# Changes to a helical minibinder against dephospho-CoA kinase

The binder covers a largely helical surface of dephospho-CoA kinase from Fructilactobacillus, where hydrophobic side chains lie among acidic and basic ones. The binder has 63 residues and presents two helices to this surface.

Target sequence: MTKVIALTGGIASGKSTVGKLLKDKNFDVIDLDKTVHDLENENKDVINKIVKLFGVKTTNNGKINRSQLAEIVFNDKNALKRLVRILNPFLIKEINSHTDEDVIFIEAPTLFENGLQVYVDKIIMIACDPVIQMQRLIKRNTISISKANLLMKSQWPQSVKKELSDVVIDSTNGIDELKKQVLCLLDDLR

Starting binder: MTEKERKWIEEKIESLEFARELNDEEAAAVKGAGGDKILERALDRQKRQIERQLAILKRKLAQ

In silico complex, binder last:
């Protein structure tokens, strides 16, 4: 059975750099947000179930209107639960369809926030000192400290995520050290 | 533990309990449809991850 490893990390943690390194080493890296998007836009059984539950107002030209669907579920926990119930069996099948590989990686920046950790075997978290995260966020986006702090507060606490993760690697000391840690992990997988 | 951390842990426990309900429903559906070895193993894996995460969070909440 193919081992499914999630790669997650907070805003400005270096997760995208790790994802590129994995691809450069010829690992399959699957964007889980894209997987959900593709199910909602292309799978007729999923689309039919969404329309049956939420009405034709959730469609535009036979495809799911993602903005309308997002608005419905953002404000209604019961609506979100119903959508997750529709998606669950399709996500299980899609993620476990990679039988030709020994290992696949799933990239999910909001892994825990969206409850996606239940679809994977192992969780790799990229952690970063909150002060360094804030500095990187301000520099990258040319924003004020007040706005950067608001963006960081929208995320779960790293302390909780670390305890739920199987491996924690730290990007605080820069990209070169992060890459070394990742390469060591990959040697242990093979 | 801060009150913010406690609230997030409680919300995640509720979400994982719902995920367990969905896992039980899908496992019963696969069995009722005659079984499927790949899906059964995938659902067993998912259940183990859910139970592991619940155990971690409930232990942290109790401390």
């Amino acid at each position: 059975m193919t081992k499914v490893i999630a790669l997650t990390g907070g805003i400005a943690s270096g997760k995208s750099t790790v994802g590129k390194l994995l691809k450069d080493k010829n690992f399959d890296v699957i964007d889980l947000d894209k997987t959900v998007h593709d199910l909602e836009n292309e799978n007729k059984d999923v689309i039919n179930k969404i329309v049956k539950l939420f009405g034709v107002k959730t469609t535009n030209n036979g495809k799911i209107n993602r903005s309308q669907l997002a608005e419905i579920v953002f404000n209604d926990k019961n609506a979100l639960k119903r959508l997750v119930r529709i998606l669950n069996p399709f996500l299980i099948k899609e993620i476990n369809s990679h039988t030709d590989e020994d290992v696949i990686f799933i990239e999910a920046p909001t892994l825990f926030e969206n409850g996606l950790q239940v679809y994977v075997d192992k969780i790799i978290m990229i952690a970063c000192d909150p002060v360094i995260q804030m500095q990187r966020l301000i520099k990258r986006n040319t924003i004020s400290i007040s706005k950067a702090n608001l963006l960081m507060k929208s995320q779960w606490p790293q302390s909780v995520k670390k305890e739920l993760s199987d491996v924690v690697i730290d990007s605080t000391n820069g990209i070169d050290e992060l890459k070394k840690q990742v390469l060591c992990l990959l040697d242990d997988l093979r | 533990m801060t009150e913010k951390e406690r609230k997030w842990i409680e919300e995640k426990i509720e979400s994982l309990e719902f995920a367990r309900e969905l896992n039980d429903e899908e496992a019963a559906a696969v069995k009722g449809a005659g079984g499927d070895k790949i899906l059964e193993r995938a659902l067993d894996r998912q259940k183990r991850q859910i139970e592991r995460q619940l155990a971690i969070l409930k232990r942290k909440l109790a401390q």

All structures and binding effects here, however plausible, are computed rather than measured. Each mutant is made from and compared with the baseline, the best design so far. Changes always refer to the binder.

## 1. p.Phe18Tyr, p.Glu26Tyr, p.Gln53Glu

Binder Phe18 rests against target Lys81, Val84 and Arg85, and Glu26 against target Pro89. Gln53 touches target Gln117 and Leu164, hydrogen-bonding to the latter's backbone. The modeled complex suggests that the changes greatly loosen binding. Tyr18 retains only Lys81, although Tyr26 adds target Ile92. Glu53 bonds to Gln117 instead of Leu164, plausibly because a carboxylate cannot donate to a backbone carbonyl.

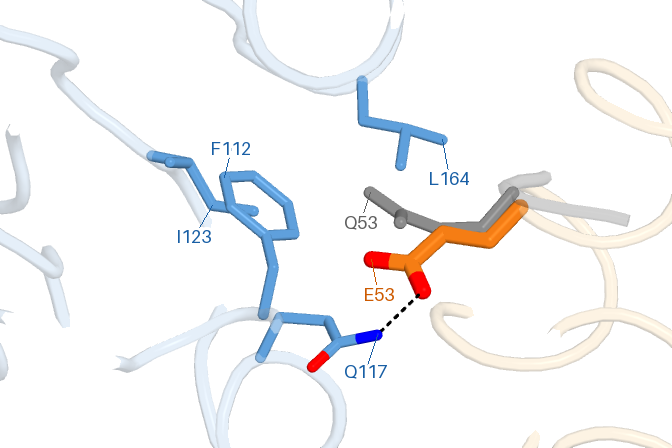
p.Gln53Glu near target Gln117 and Leu164, with the old side chain gray, the new one orange and target residues blue. The close-ups each come from a single predicted structure, whose polar contacts are dashed; the discussion ignores those that don't recur across predictions.

## 2. p.Phe18Lys, p.Gln53Glu

The same two binder residues, beside target Val84 and Leu164 respectively, become charged. When this pair is modeled, the complex is strongly destabilized. The binder cannot be placed reliably, so contacts offer no explanation, though target Lys81 and Arg85 might repel a lysine.

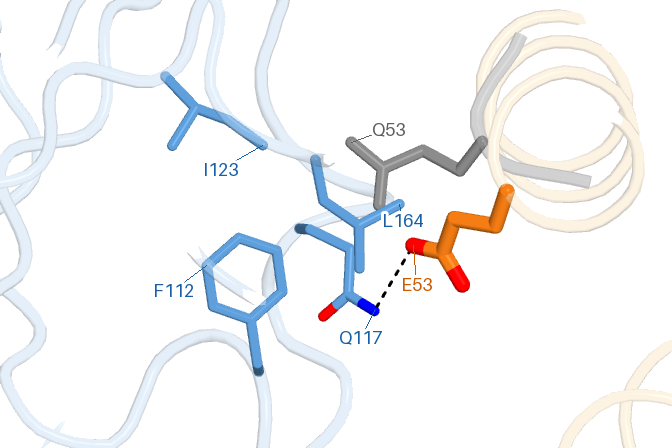
p.Gln53Glu with target Phe112, Gln117, Ile123 and Leu164.

## 3. p.Glu26Met, p.Gln49Met

Binder Glu26 touches target Pro89, while Gln49 hydrogen-bonds to the backbone of target Val120 and Asp121. Adding both methionines should make binding tighter. Met26 spans target Pro89 and Ile92, and Met49 lies against target Val120, Asp121 and Ile123. The extra nonpolar burial probably outweighs the lost bonds. This mutant becomes the baseline.

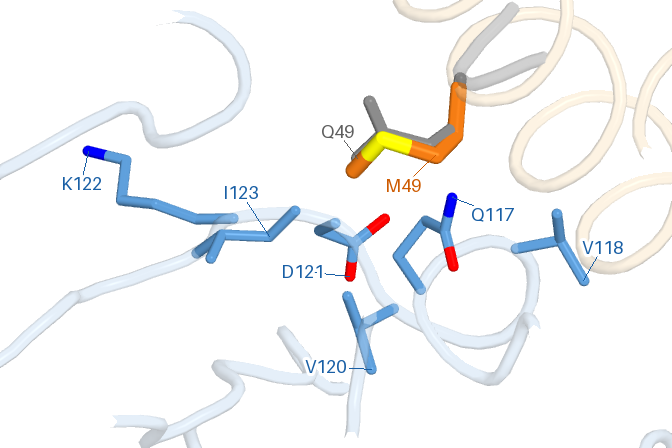
p.Gln49Met with target Val120, Asp121 and Ile123.

## 4. p.Glu5Pro, p.Leu57Gln

Binder Glu5 meets target Pro157, and Leu57 meets target Leu164. The model suggests that these changes loosen binding considerably. Neither new residue keeps a consistent contact, and the binder shifts position. Proline may disturb the first helix, and glutamine is a poor partner for leucine.

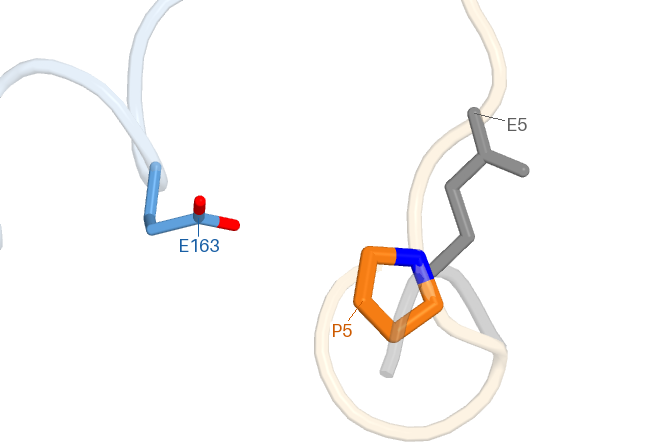
p.Glu5Pro near target Glu163, with the old binder laid onto the new pose.

## 5. p.Trp8Tyr, p.Ala42Val, p.Met49Glu

Binder Trp8 contacts target Trp156 and Pro157, Ala42 contacts target Asn96, and Met49 covers target Val120, Asp121 and Ile123. When the changes are modeled, the complex is markedly destabilized. Val42 keeps Asn96, Tyr8 only grazes target Glu163 and Leu164, and Glu49 disengages. Placing an acid near Asp121, in place of hydrophobic packing, is a plausible cause.

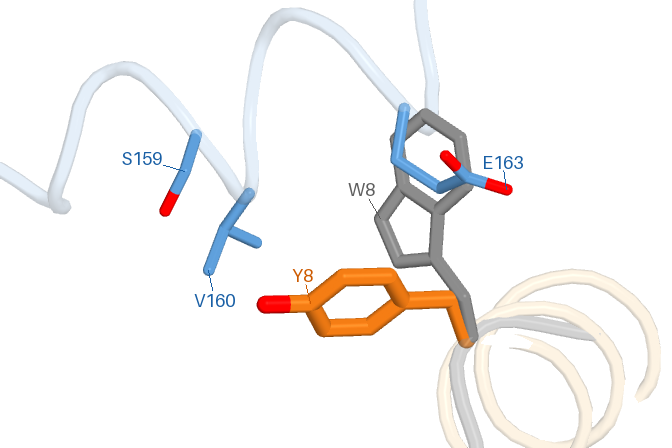
p.Trp8Tyr with target Ser159, Val160 and Glu163, the old binder laid onto the new pose.

## 6. p.Leu43Met, p.Ile56Val

Binder Leu43 just reaches target Ile92, and Ile56 sits against target Glu163 and Leu164. Adding these changes should leave binding about the same. Met43 meets Ile92 more fully and Val56 keeps both partners, suggesting latitude in hydrophobic shape. Neither is retained.

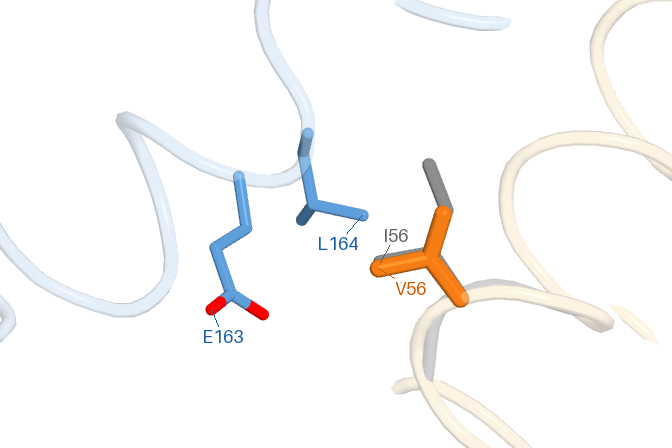
p.Ile56Val with target Glu163 and Leu164.

## 7. p.Ser15Phe, p.Arg45Asn, p.Lys60Ile

Binder Ser15 has no regular partner. Arg45 hydrogen-bonds to target Asn96 and the Thr2 backbone, and forms a salt bridge with target Asp121. Lys60 touches target Val160 and pairs with Glu163. The modeled complex suggests that the changes tighten binding.

Phe15 reaches target Val84 and Gly115, Asn45 hydrogen-bonds to Asp121, and Ile60 leans on Glu163, whose salt bridge passes to binder Arg59. New aromatic packing and this replacement bridge may offset the losses. All three changes join the baseline.

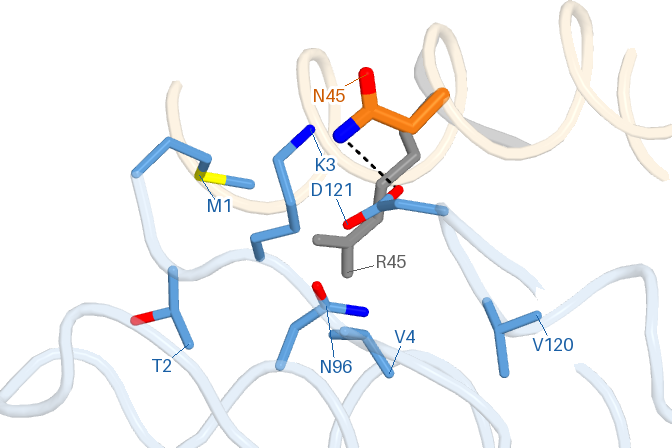
p.Arg45Asn with target Thr2, Asn96 and Asp121.

## 8. p.Glu14Arg, p.Ile38Phe, p.Arg59Gln

Binder Glu14 forms salt bridges with target Lys77 and Lys81, and Arg59 with target Glu163. Ile38 skims target Met1, Asn96 and Thr99. When the changes are modeled, the complex is destabilized. Phe38 settles against Met1 and Asn96, but Arg14 and Gln59 lack stable partners. The lost charge pairing likely costs more than the ring gains.

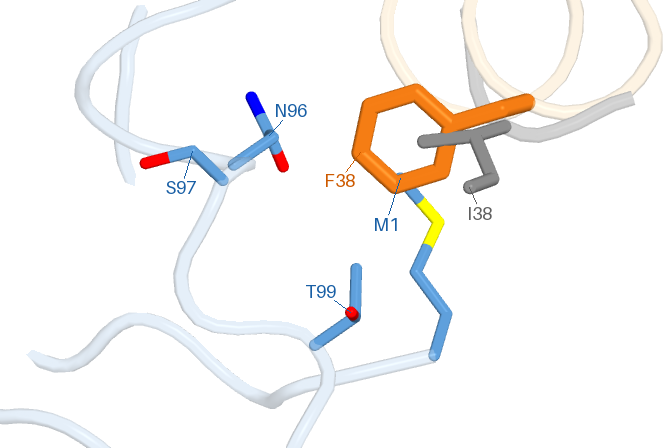
p.Ile38Phe with target Met1, Asn96 and Thr99.

## 9. p.Ala19Met, p.Gln53Ser

Binder Ala19 brushes target Val118, while Gln53 contacts and hydrogen-bonds to target Gln117 and Leu164. Adding this pair should make binding tighter. Met19 reaches target Val84, and Ser53 keeps only the Gln117 bond. Binder Gln46 also gains a bond to target Asn88. Fuller coverage of Val84 or a closer fit around serine could be responsible. This mutant becomes the baseline.

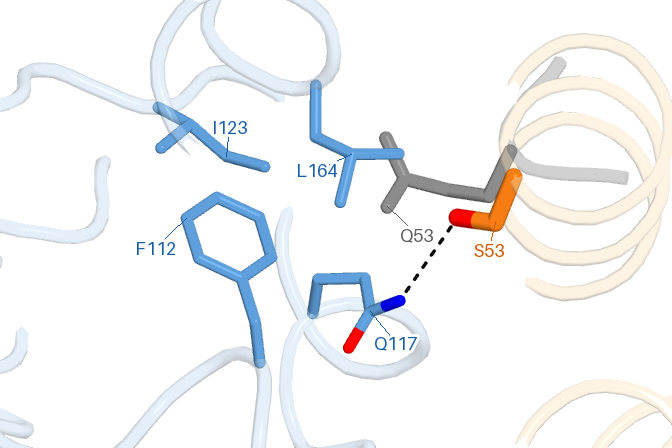
p.Gln53Ser with target Gln117 and Leu164.

## 10. p.Glu25Arg, p.Gln46Leu

Binder Glu25 pairs with target Arg85, and Gln46 bonds to target Asn88 while touching Val118. The model suggests that these changes loosen binding sharply. Leu46 contacts target Ile92, Val118 and Tyr119 but forfeits the hydrogen bond, and Arg25 sits close to Arg85. Turning attraction into repulsion probably contributes.

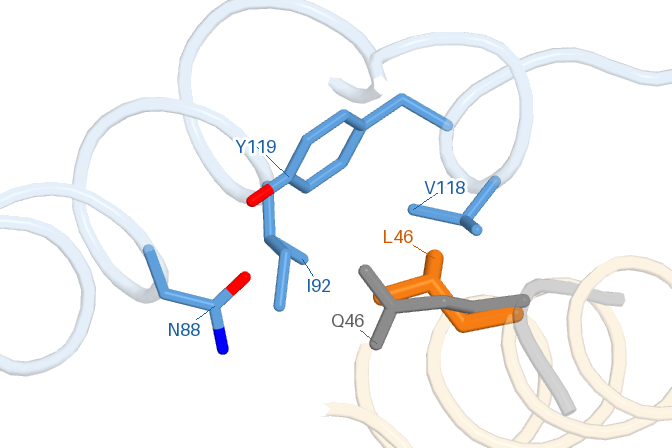
p.Gln46Leu with target Asn88, Ile92, Val118 and Tyr119.

## 11. p.Glu5Asp, p.Trp8Glu, p.Leu54Ile

Binder Glu5 touches target Pro157, Trp8 lies along target Ser154, Gln155 and Trp156, and Leu54 has no steady partner. When the changes are modeled, the complex is essentially unaffected. Asp5 keeps Pro157, Ile54 remains unengaged, and Glu8 hydrogen-bonds to Trp156, which binder Ile9 now also touches. These contacts may compensate for the missing ring. The baseline stands.

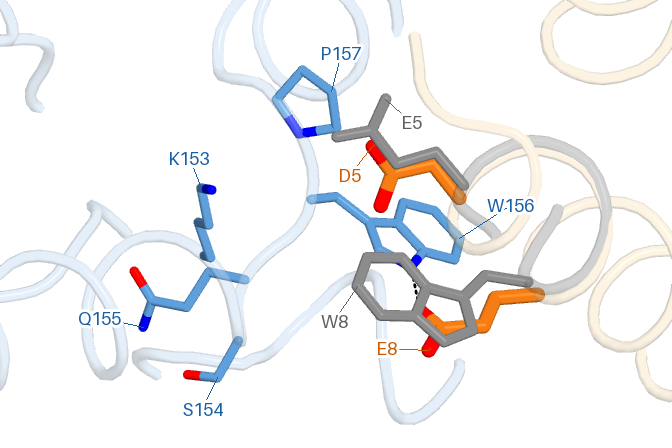
p.Trp8Glu and p.Glu5Asp with target Ser154, Gln155, Trp156 and Pro157.

## 12. p.Phe18Gln, p.Ser53Ile

Binder Phe18 covers target Lys81 and Val84, and Ser53 bonds to target Gln117. Adding these changes should make binding much weaker. Gln18 only grazes target Lys77 and Lys81, and binder Phe15 also leaves Val84. Ile53 touches target Gln117 and Leu164 without the bond. Uncovering Val84 may matter, but every replacement of Phe18 so far accompanies a change at position 53.

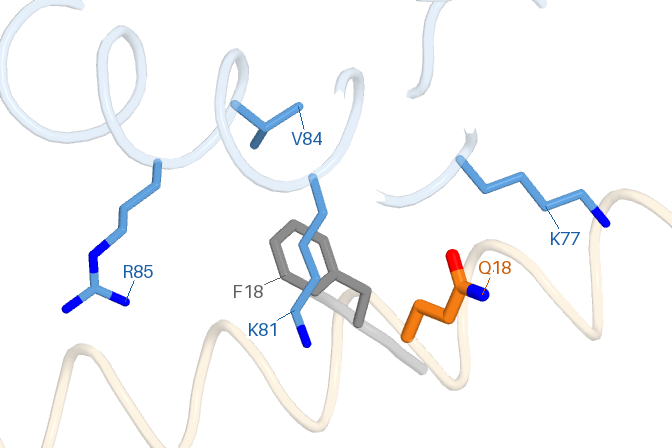
p.Phe18Gln with target Lys77, Lys81, Val84 and Arg85.

## 13. p.Lys12Thr, p.Lys47Arg

Binder Lys12 bonds to the backbone of target Glu113 and touches Trp156, whereas Lys47 has no regular contact. The modeled complex suggests that binding hardly changes. Thr12 preserves both interactions and Arg47 stays unengaged, so position 12 apparently needs no positive charge. Neither change is retained.

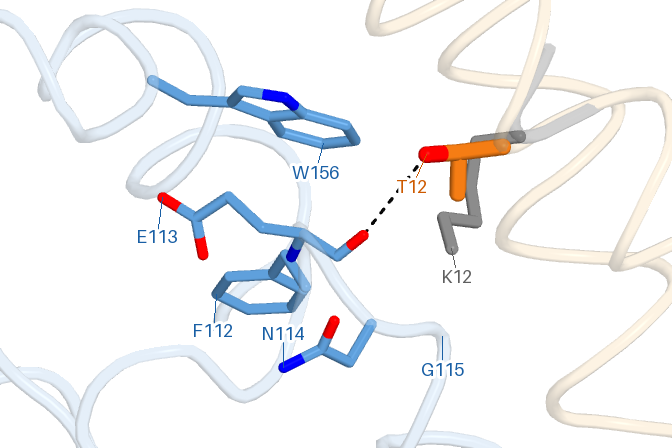
p.Lys12Thr with target Glu113 and Trp156.

## 14. p.Phe15Asn, p.Ser53Phe

Binder Phe15 rests against target Val84, and Ser53 bonds to target Gln117. When both changes are modeled, the complex is destabilized. Asn15 loses contact, while Phe53 meets target Gln117, Ile123 and Leu164. This added packing seems not to repay the loss of the Val84 contact and the hydrogen bond.

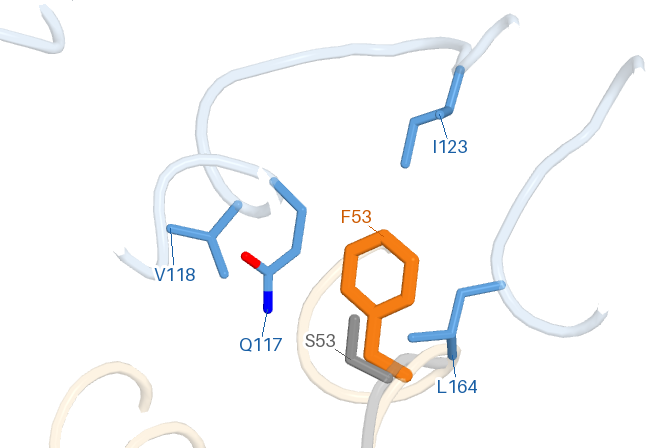
p.Ser53Phe with target Gln117, Ile123 and Leu164.

## 15. p.Leu16Asp, p.Ile50Ser

Binder Leu16 lightly touches target Gln117 and Val118, and Ile50 sits against that valine. Adding these changes should make binding weaker. Asp16 gains a hydrogen bond to Gln117, but Ser50 scarcely reaches Val118. Stripping nonpolar cover from the valine is the likely cost.

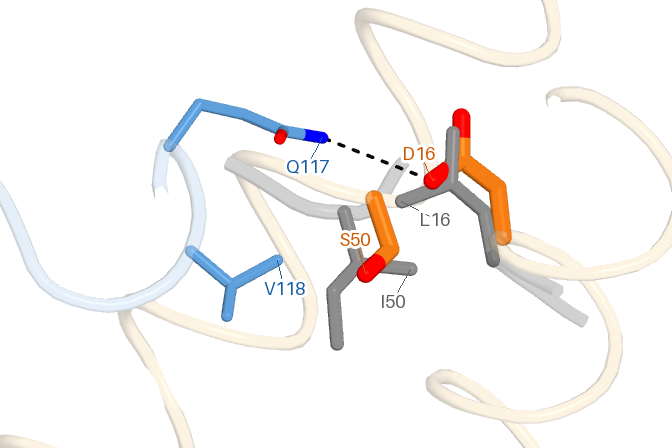
p.Leu16Asp and p.Ile50Ser with target Gln117 and Val118.

## 16. p.Glu5Asp, p.Lys47Arg

Binder Glu5 touches target Pro157, and Lys47 lacks a consistent partner. The model suggests essentially no change in binding. Asp5 keeps its contact and Arg47 finds none, as befits charge-preserving swaps at apparently peripheral positions. The baseline stands.

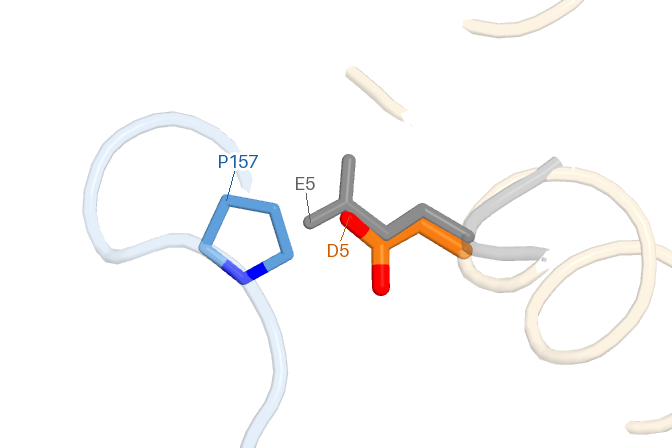
p.Glu5Asp with target Pro157.

## 17. p.Arg52Glu, p.Ser53Glu

Binder Arg52 pairs with target Asp166 and bonds to the Leu164 backbone, while Ser53 bonds to target Gln117. When the two glutamates are modeled, the complex is destabilized. Glu53 keeps the Gln117 bond and touches Leu164, but Glu52 loses both partners. Added negative charge near Asp166 is probably unfavorable.

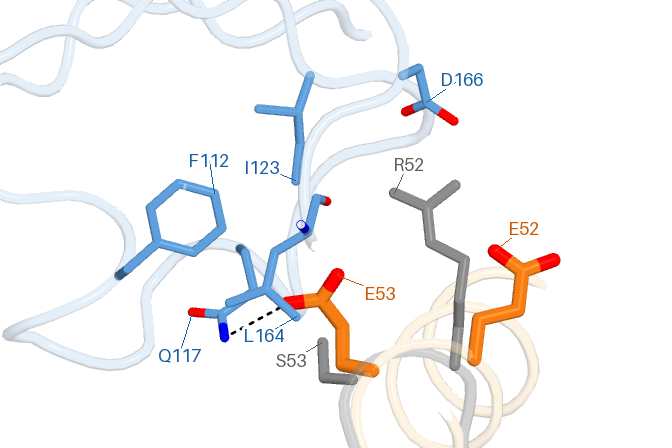
p.Ser53Glu and p.Arg52Glu with target Gln117, Leu164 and Asp166.

## What the predictions favor

Mutant 9 is the best design, with a confidently modeled interface and far better predicted binding than the start. It carries p.Ser15Phe, p.Ala19Met, p.Glu26Met, p.Arg45Asn, p.Gln49Met, p.Gln53Ser and p.Lys60Ile.

Final binder: MTEKERKWIEEKIEFLEFMRELNDEMAAAVKGAGGDKILERALDNQKRMIERSLAILKRILAQ

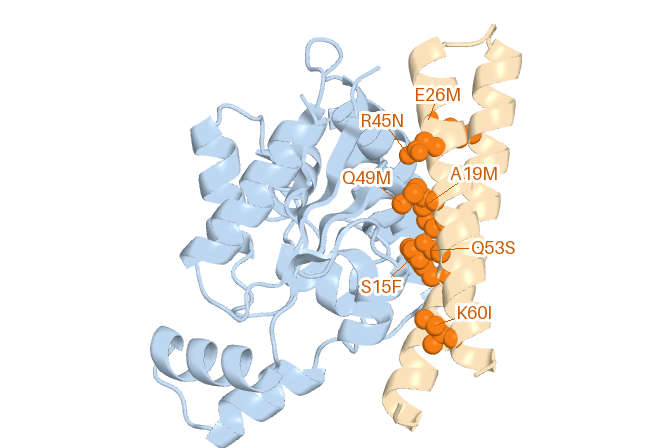
The final complex, with the target pale blue, the binder pale orange and side chains that differ from the start as orange spheres.

Because changes come in groups, individual contributions remain inferences. The predictions favor hydrophobic cover at several sites: binder Phe15, Phe18, Met19 and Leu22 around target Val84; binder Met26 over target Pro89 and Ile92; binder Met49 and Ile50 over target Val118, Val120 and Ile123; and binder positions 56 and 57 against target Leu164.

Around these sites, they favor complementary charge. Binder acids at 14 and 25 face target Lys77, Lys81 and Arg85, while binder arginines at 52 and 59 face target Asp166 and Glu163. Neutral polar side chains suit binder positions 45, 46 and 53, bonding to target Asp121, Asn88 and Gln117 respectively. Binder positions 5, 8, 12, 43, 47 and 54 tolerate some substitution.

The predictions argue against reversing the paired charges, placing polar residues on the hydrophobic sites, introducing proline at binder position 5, or putting acidic or bulky hydrophobic side chains at binder position 53.